# Substitutions in a minibinder against Csm2

The target was the CRISPR system Cms protein Csm2, from Bacillota.

Target sequence: MEQYNKHFRNSNSRSDFKSGKNNLEWEKLKKPNKPLSEYYADKEKLLLPEQYAYEVAQKFKPISTSQLRKILSQVKIAKSEAESGRFKEAKNKLFALLPLTAYNVGRCKKSERQKMNPLYLFLKENLKPETLQTEKDIFLFDELFTSIIAYHKYLKGE

Starting binder: QDYEEFLEELDQQFDEAFEKKFEEEIEEFEELEENGEFDEEAEKEFDAFMRAFLEAMFAKLQEKYKIFQELTGGSGSFYEFLEAFVEVLEEKMQ

Modelled complex:
């Protein structure tokens, strides 16, 4: 695990430690164009080790757990509201993550922006009117983001 | 107040309302995390802080959304408001 220390890998790494890349872009970022529950229907390709959630967690490795927990707190609030039948309110609370994260990235020092930018891009592509059409989509996003944080804690604990 | 002026003021109000408080509190929790001291009690305190912060942020956004609707003739959705605001914020991410 320590041999995966990203600062010693060559420039083929997908991490923000690569030089010469546009930091606002993430070429392998999935860009759903339909409900998340349909787009991510194959949960084995989403949630199992070395699948998409794990790949996202690797991209998020430079981000502090506290920053990711901030996002998770709102996701859990939205999930609870969706479970109570308040879909529109839950959806709007997920949408609000976009300005919150963009604001935080924009205030970071230049060196820190590269660390936070993948989080903003991930949220922007997954939290849209076309991806959040029913409560099932909110539950899917909660499951995905929770898994990302679990893998993130595993990766940072090494 | 015109549309562009409204969006610029919203960004400044986010700076004033949240910058100092957010940075100070988050820094304390990040130190606990780095020191291996982010236990269940720290997590509960962080969750309480984050819930209060997120509630205030969301209330502010809803307040400004009403102004957005006035400036756009009542046709814009909450998501469209957030998208417009995010576009201003994205200019600062360079």
């Amino acid at each position: 695990m320590e041999q995966y220390n990203k600062h010693f890998r060559n420039s083929n790494s997908r991490s923000d430690f690569k030089s010469g890349k546009n930091n606002l872009e993430w070429e392998k970022l999935k860009k759903p164009n339909k409900p998340l529950s349909e787009y991510y229907a194959d949960k084995e390709k989403l949630l199992l080790p070395e699948q998409y959630a794990y790949e996202v967690a690797q991209k998020f490795k430079p981000i502090s757990t506290s920053q990711l927990r901030k996002i998770l707190s709102q996701v859990k609030i939205a999930k609870s509201e969706a479970e109570s039948g308040r879909f529109k309110e839950a959806k709007n609370k997920l949408f609000a993550l976009l300005p919150l994260t963009a604001y935080n990235v924009g205030r970071c020092k230049k060196s820190e922006r590269q660390k936070m930018n993948p989080l903003y891009l991930f949220l922007k592509e997954n939290l849209k009117p076309e991806t959040l059409q029913t409560e099932k989509d909110i539950f899917l996003f909660d499951e995905l983001f929770t898994s990302i944080i679990a893998y993130h804690k595993y990766l940072k604990g090494e | 107040q015109d549309y562009e002026e409204f969006l610029e003021e919203l960004d400044q109000q986010f700076d004033e309302a949240f910058e100092k408080k957010f940075e100070e509190e988050i820094e304390e929790f990040e130190e606990l995390e780095e020191n291996g001291e982010f236990d269940e009690e720290a997590e509960k305190e962080f969750d309480a802080f984050m819930r209060a912060f997120l509630e205030a942020m969301f209330a502010k956004l809803q307040e400004k959304y009403k102004i957005f609707q006035e400036l756009t003739g009542g046709s814009g959705s909450f998501y469209e408001f957030l998208e417009a605001f995010v576009e201003v914020l994205e200019e600062k991410m360079q």

All structures and changes in binding described here were computed, and none was checked by experiment.

## Step 1: F18->Y/F53->Y

With F18->Y/F53->Y, predicted affinity stayed about level with that of the incumbent, the best design so far and at this point the starting binder. Neither phenylalanine, at position 18 in binder helix 1 or position 53 in helix 2, had a steady contact with the target. Y18 found none either, and Y53 only grazed target K70, so the added hydroxyls seemed to offer little. The pair was not kept.

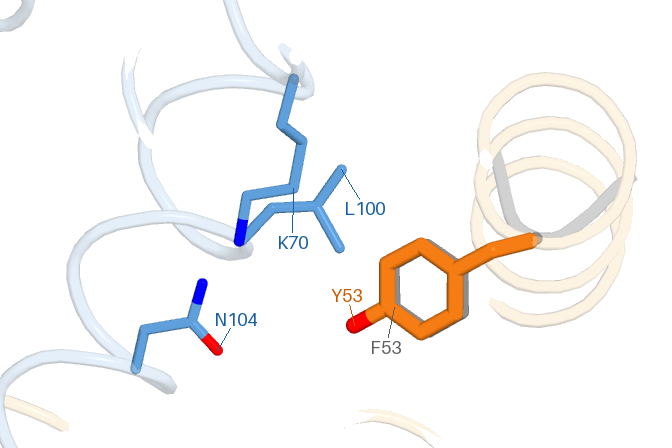
F53->Y near target K70, L100 and N104, with the old side chain in gray, the new one in orange and target residues in blue. Each close-up shows one of several predicted models, with close polar atoms joined by dashes; the discussion ignores those that don't recur across predictions.

## Step 2: R51->K/L54->D

As for R51->K/L54->D, modelled binding was essentially unaffected. In binder helix 2, R51 had rested against target I77, a contact that lysine did not maintain. L54 had lain against target S73 and Q74, while aspartate kept Q74 and formed a salt bridge with target K93. The new charge pair may have offset the lost packing. The incumbent stayed.

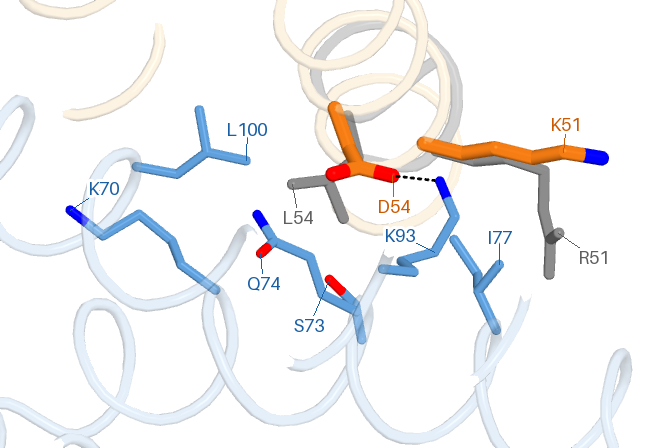
R51->K/L54->D with target S73, Q74, I77 and K93.

## Step 3: F29->A/F78->Q/E90->G

The binder was altered by F29->A/F78->Q/E90->G, and its predicted grip loosened greatly. F29 in helix 1 had only brushed target S66. In helix 3, F78 had sat against target N92, and E90 had packed against and hydrogen-bonded to target Y120 while forming a salt bridge with K124.

The variant could not be placed reliably on the target and was discarded. Removing two aromatic rings and putting a flexible glycine into a helix could have harmed the fold as well as the interface, but no single substitution could be blamed.

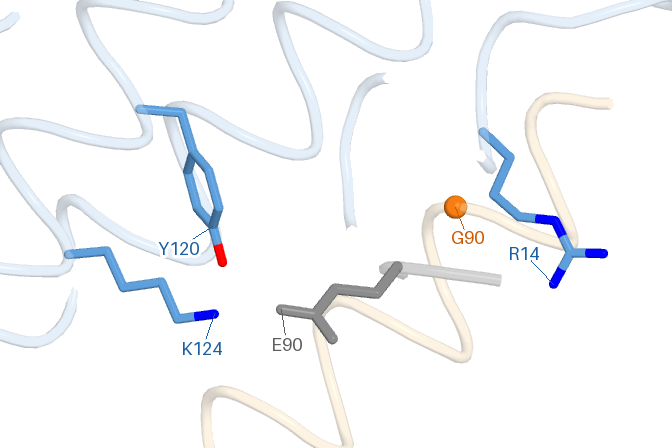
E90->G with target R14, Y120 and K124.

## Step 4: E43->W/L89->F

Predicted binding with E43->W/L89->F worsened. In binder helix 2, tryptophan replaced the salt bridge between E43 and target R69 with simple packing. In helix 3, L89 had fitted against target P99, A102 and Y103, but phenylalanine no longer reached P99. The binder shifted, making new contacts with target K70 and S73 while its M93 left target A102 and Y120. Either the lost charge or the bulkier rings might have been responsible, and both substitutions were dropped.

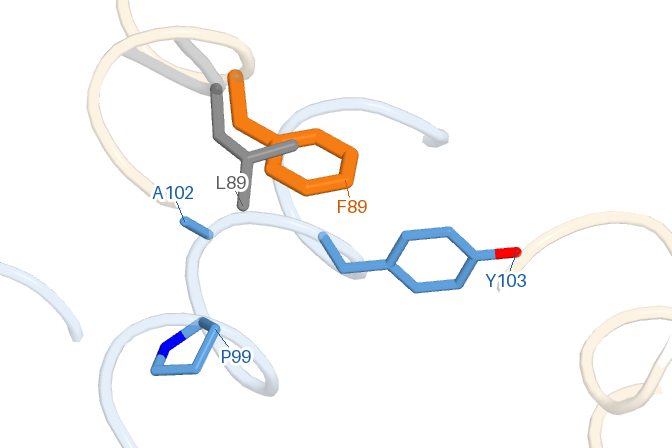
L89->F with target P99, A102 and Y103.

## Step 5: L54->T

Next came L54->T, giving a binder predicted to be about as tight as the incumbent. The smaller, more polar threonine in helix 2 kept target Q74 and exchanged S73 for I77 and K93. The pose moved, bringing binder I26 onto target K70 and taking binder F58 off target A96. This looked like a roughly even trade, and it was not adopted.

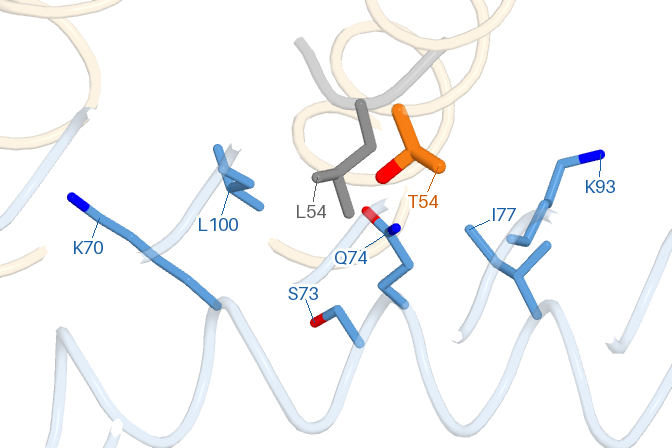
L54->T with target S73, Q74, I77 and K93.

## Step 6: A42->V

With A42->V, computed affinity remained close to the incumbent's. Neither alanine nor valine at this helix 2 position touched the target consistently, so the extra hydrophobic bulk apparently had nothing to act on. The binder kept A42.

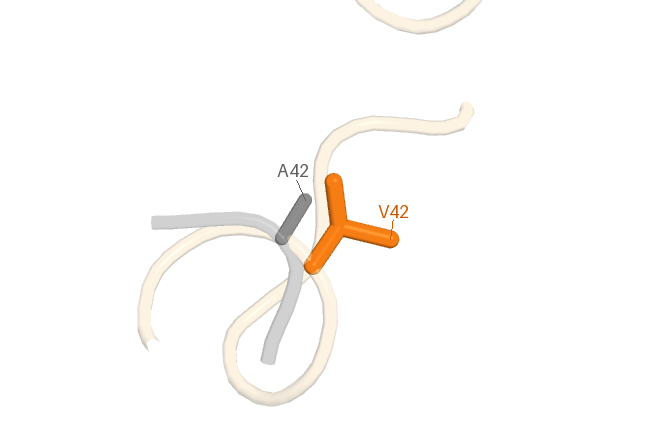
A42->V, with no target residue close enough to be drawn.

## Step 7: L89->I

In the case of L89->I, predicted binding improved. Isoleucine in binder helix 3 met the same target residues as leucine had: P99, A102 and Y103. Elsewhere, binder D11 gained a backbone hydrogen bond with target Y103, while binder M57 lost target L100 and binder M93 lost target A102 and Y120.

These contacts did not clearly explain the gain. Branching closer to the backbone may have suited this largely nonpolar patch better. The variant became the incumbent.

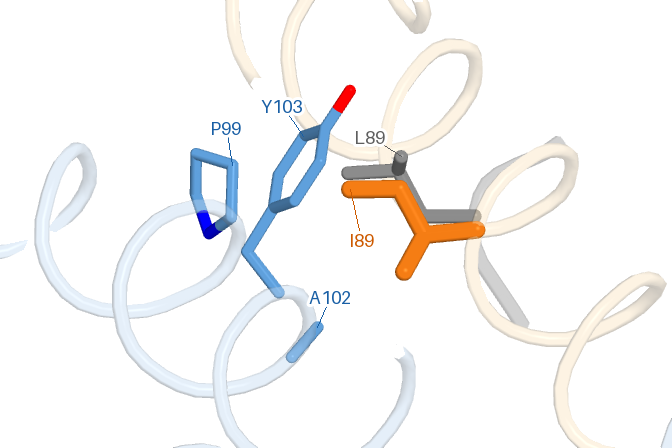
L89->I with target P99, A102 and Y103.

## Step 8: F14->L/E90->D

The substitutions F14->L/E90->D loosened the binder's modelled hold. Leucine in helix 1 still lay against target Y103, though without phenylalanine's aromatic face. Aspartate in helix 3, one carbon shorter than glutamate, barely reached target Y120 and lost both the hydrogen bond to it and the salt bridge with target K124. Either change could have mattered, and neither was kept.

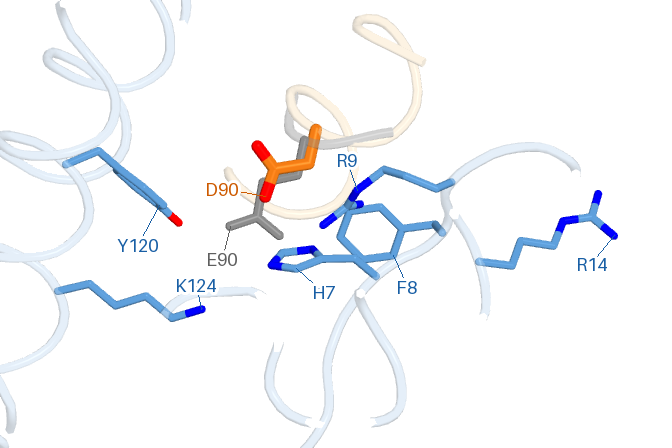
E90->D with nearby target residues including R14, Y120 and K124.

## Step 9: F58->G

Binding with F58->G was predicted to worsen. The ring in binder helix 2 had covered target N92, K93 and A96, and glycine made no lasting contact in its place. As a lone substitution, this suggested that the ring was useful, although glycine's poor helix propensity could have added to the cost. F58 was retained.

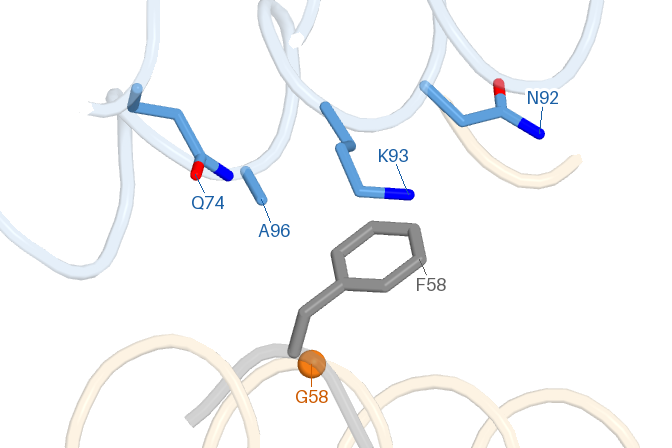
F58->G with target Q74, N92, K93 and A96.

## Step 10: Q1->M/F18->Y

Evaluating Q1->M/F18->Y gave a looser predicted binder than the incumbent. Position 1, at the binder's N-terminus, had no steady target contact as either residue. Unlike F18, Y18 in helix 1 now hydrogen-bonded to target K70 and N104 and leaned on N104 and R107. Binder F14 also reached target L100. The contacts did not account for the decline, a reminder that added hydrogen bonds need not mean a better design. The pair was rejected.

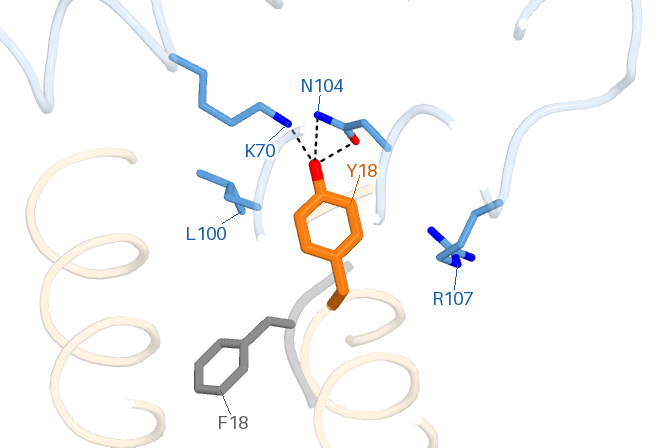
F18->Y with target K70, L100, N104 and R107.

## Step 11: F78->Y

With F78->Y, predicted affinity fell below the incumbent's. Both rings packed against target N92 from binder helix 3, and the hydroxyl gained no hydrogen bond to the target. Binder F58 lost N92 and picked up target Q74, while binder E33 lost a hydrogen bond to target T65. The hydroxyl may have been awkward to accommodate where F58 and F78 shared N92, so phenylalanine stayed.

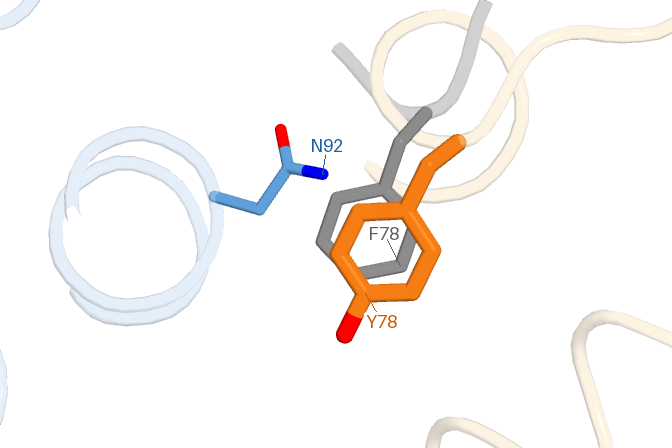
F78->Y with target N92.

## Step 12: M50->Q

As for M50->Q, computed binding suffered. Methionine in binder helix 2 had packed against target K70, which glutamine hardly touched. Binder F46 also came off target R69, and binder D11 and D15 lost backbone hydrogen bonds with target Y103, though binder M57 regained target L100. Lysine has a long hydrocarbon stem, and a nonpolar side chain probably suited it better than an amide of similar length. M50 was kept.

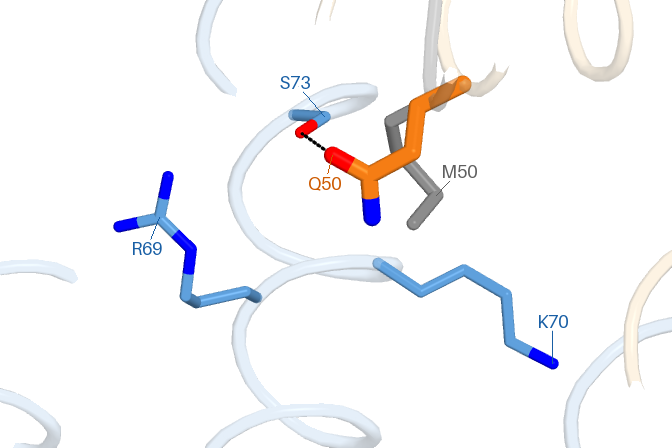
M50->Q with target R69, K70 and S73.

## Step 13: F58->Q/L82->F

The binder was changed by F58->Q/L82->F, and its predicted grip became far weaker. F58 in helix 2 had covered target N92, K93 and A96, and L82 in helix 3 had sat against target F95 and P99. No trustworthy pose emerged for the variant, which was discarded. The result agreed with step 9 on the value of the ring at 58, but crowding from a larger residue at 82 could also have contributed.

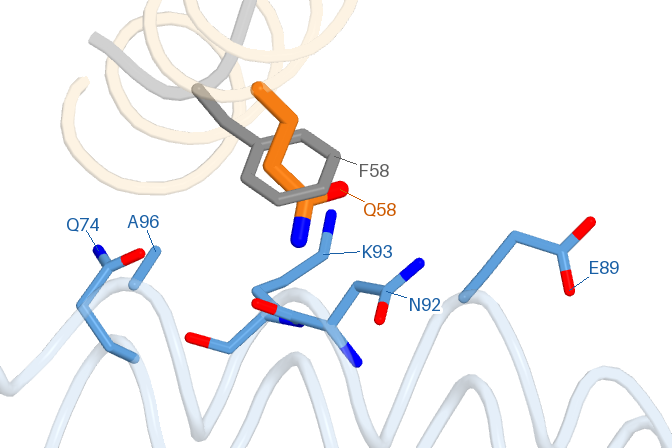
F58->Q with target residues including N92, K93 and A96.

## Step 14: D11->F/F18->Y/E30->D

Predicted binding with D11->F/F18->Y/E30->D improved. All three lay in binder helix 1. F11 replaced aspartate's hydrogen bonds to target Y103 with ring packing. Y18, where phenylalanine had lacked a steady partner, lay against target Y103 and R107 and hydrogen-bonded to N104. D30 hydrogen-bonded to target S66, whereas E30 had only skimmed S64 and S66. Elsewhere, binder F14 and M57 reached target L100 and binder I26 reached K70, while some contacts with target Y103, A96 and Y120 were lost.

Gathering aromatic rings around Y103 was a plausible source of the gain, but no substitution was isolated, and F18->Y had not helped in its earlier pairings. All three entered the incumbent.

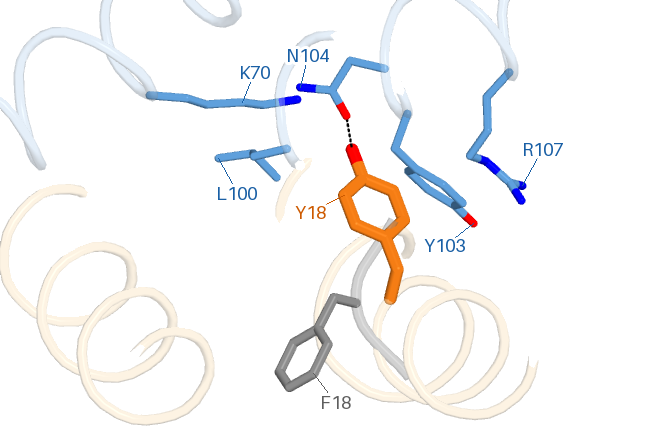
F18->Y with target Y103, N104 and R107 among the residues drawn.

## Step 15: D30->N

Next evaluated was D30->N, and the result was predicted to bind about as tightly as the incumbent. Asparagine in helix 1 preserved the hydrogen bond to target S66, although binder I26 slipped off target K70. A short polar side chain seemed sufficient here, with or without a charge. D30 remained.

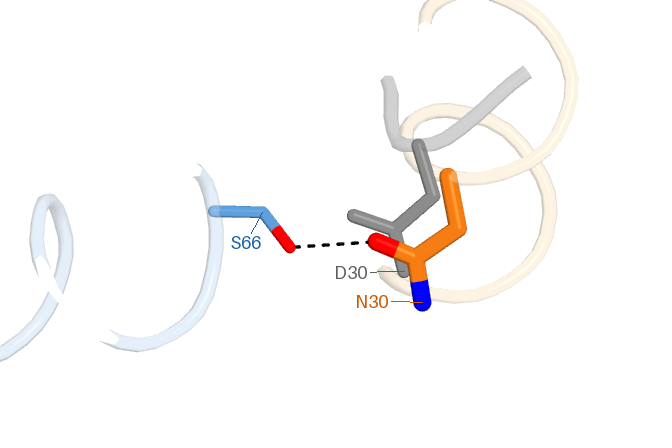
D30->N with target S66.

## Step 16: E19->K/L54->T

With E19->K/L54->T, predicted affinity rose above the incumbent's. E19 in binder helix 1 had only grazed target R107, while lysine packed against it despite their like charges. In helix 2, T54 kept target I77 but gave up leucine's contacts with S73 and Q74. Binder D30 gained a salt bridge with target K70, and binder F53 reached target L100. Meanwhile, binder F14 lost L100 and binder Y18 lost its hydrogen bond to target N104.

L54->T alone had been neutral in step 5, but on a different background, so K19 could not take sole credit. The gain may have come from the wider rearrangement. Both were carried forward.

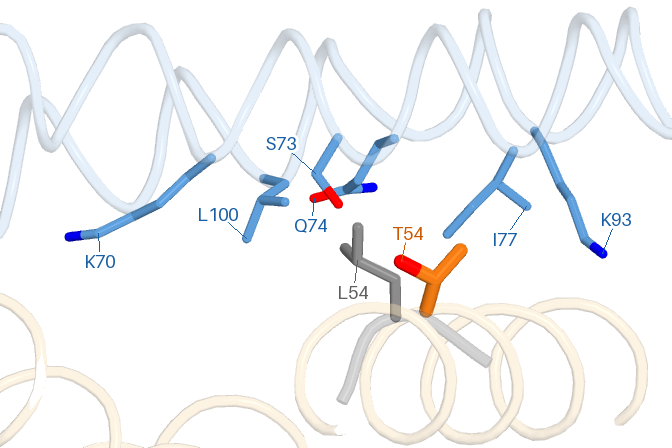
L54->T with target S73, Q74 and I77 among the residues drawn.

## Step 17: Q13->E/F14->I/F78->Y

In the case of Q13->E/F14->I/F78->Y, modelled binding suffered. In binder helix 1, position 13 had no steady target contact before or after, and I14 still touched target Y103. Y78 in helix 3 stayed on target N92. The pose shifted, drawing binder D15 and F22 to target R107, while binder Y18 left target Y103 and binder D30 lost its bonds to target S66 and K70. F78->Y had already been unfavorable alone, making it a suspect, though losing the ring at 14 might also have hurt. None was kept.

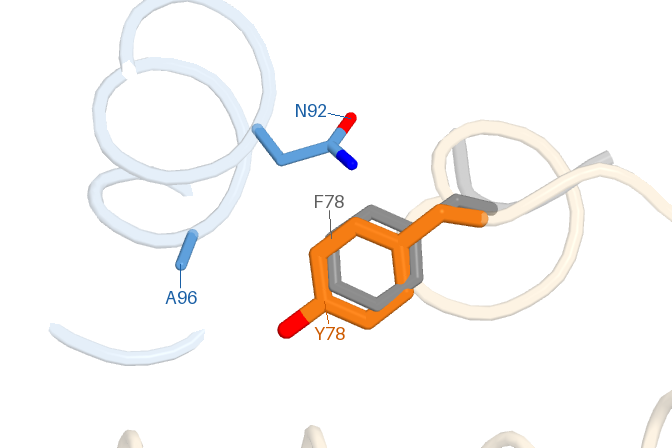
F78->Y with target N92 and A96.

## Step 18: E90->R

The binder was altered by E90->R, and its predicted grip stayed much as it was. In this incumbent, E90 in helix 3 rested against target F17, its earlier bonds to Y120 and K124 gone. Arginine instead hydrogen-bonded to target N117 and packed against Y120. A long side chain of either charge could apparently find partners here. The incumbent was unchanged.

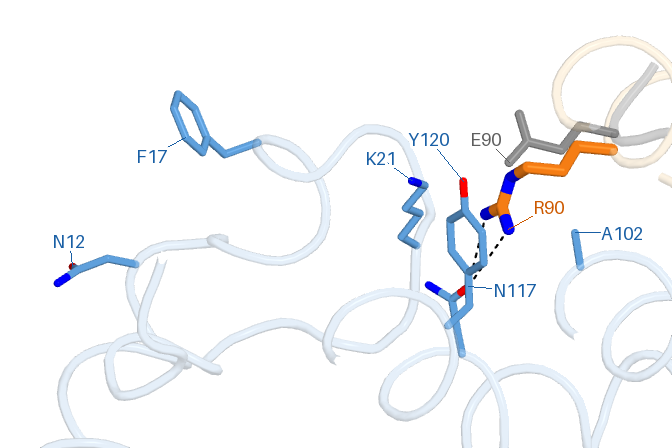
E90->R with target residues including F17, N117 and Y120.

## What the predictions favored against Csm2

The best design came from step 16 and carried D11->F/F18->Y/E19->K/E30->D/L54->T/L89->I. It had a confidently modelled interface and was predicted to bind far better than the starting binder.

Final binder: QDYEEFLEELFQQFDEAYKKKFEEEIEEFDELEENGEFDEEAEKEFDAFMRAFTEAMFAKLQEKYKIFQELTGGSGSFYEFLEAFVEVIEEKMQ

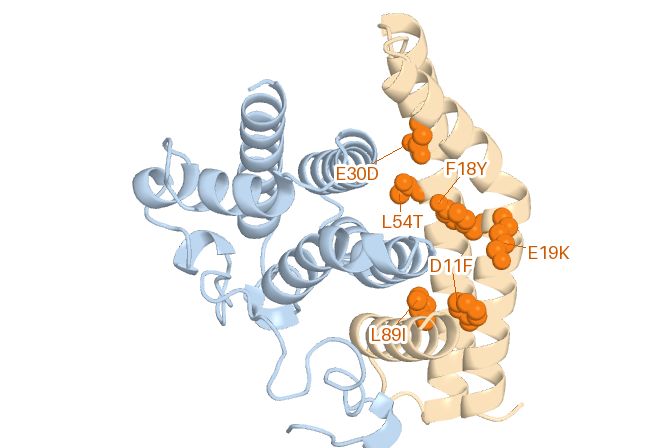
The whole final complex, with the target in pale blue, the binder in pale orange and side chains that differ from the start as orange spheres.

The predictions favored nonpolar coverage of the target surface from F95 to Y103. Binder Y79, L82, F85, V86 and I89 supplied this from helix 3, with F53 and M57 on target L100. Isoleucine at 89 was the only substitution that helped by itself. Target Y103 was also surrounded by binder F11, F14, Y18 and M93, with a hydrogen bond from D15, although the evidence for the aromatic residues came only from combined substitutions.

Around target N92 and K93, the models preferred phenylalanine at binder positions 58 and 78. Against target K70, they preferred methionine to glutamine at binder position 50. Polar contacts completed that side, with a short hydrogen-bonding residue at binder position 30 for target S66 and binder E33 pairing with target R69. Binder position 54 tolerated small polar residues, and position 90 accepted a long side chain of either charge.

The predictions argued most directly against glycine at binder position 58, tyrosine at 78 and glutamine at 50. More tentatively, since each was tested only alongside other changes, they disfavored removing the ring at 14, shortening the side chain at 90, and placing bulky aromatics at 43, 82 or 89.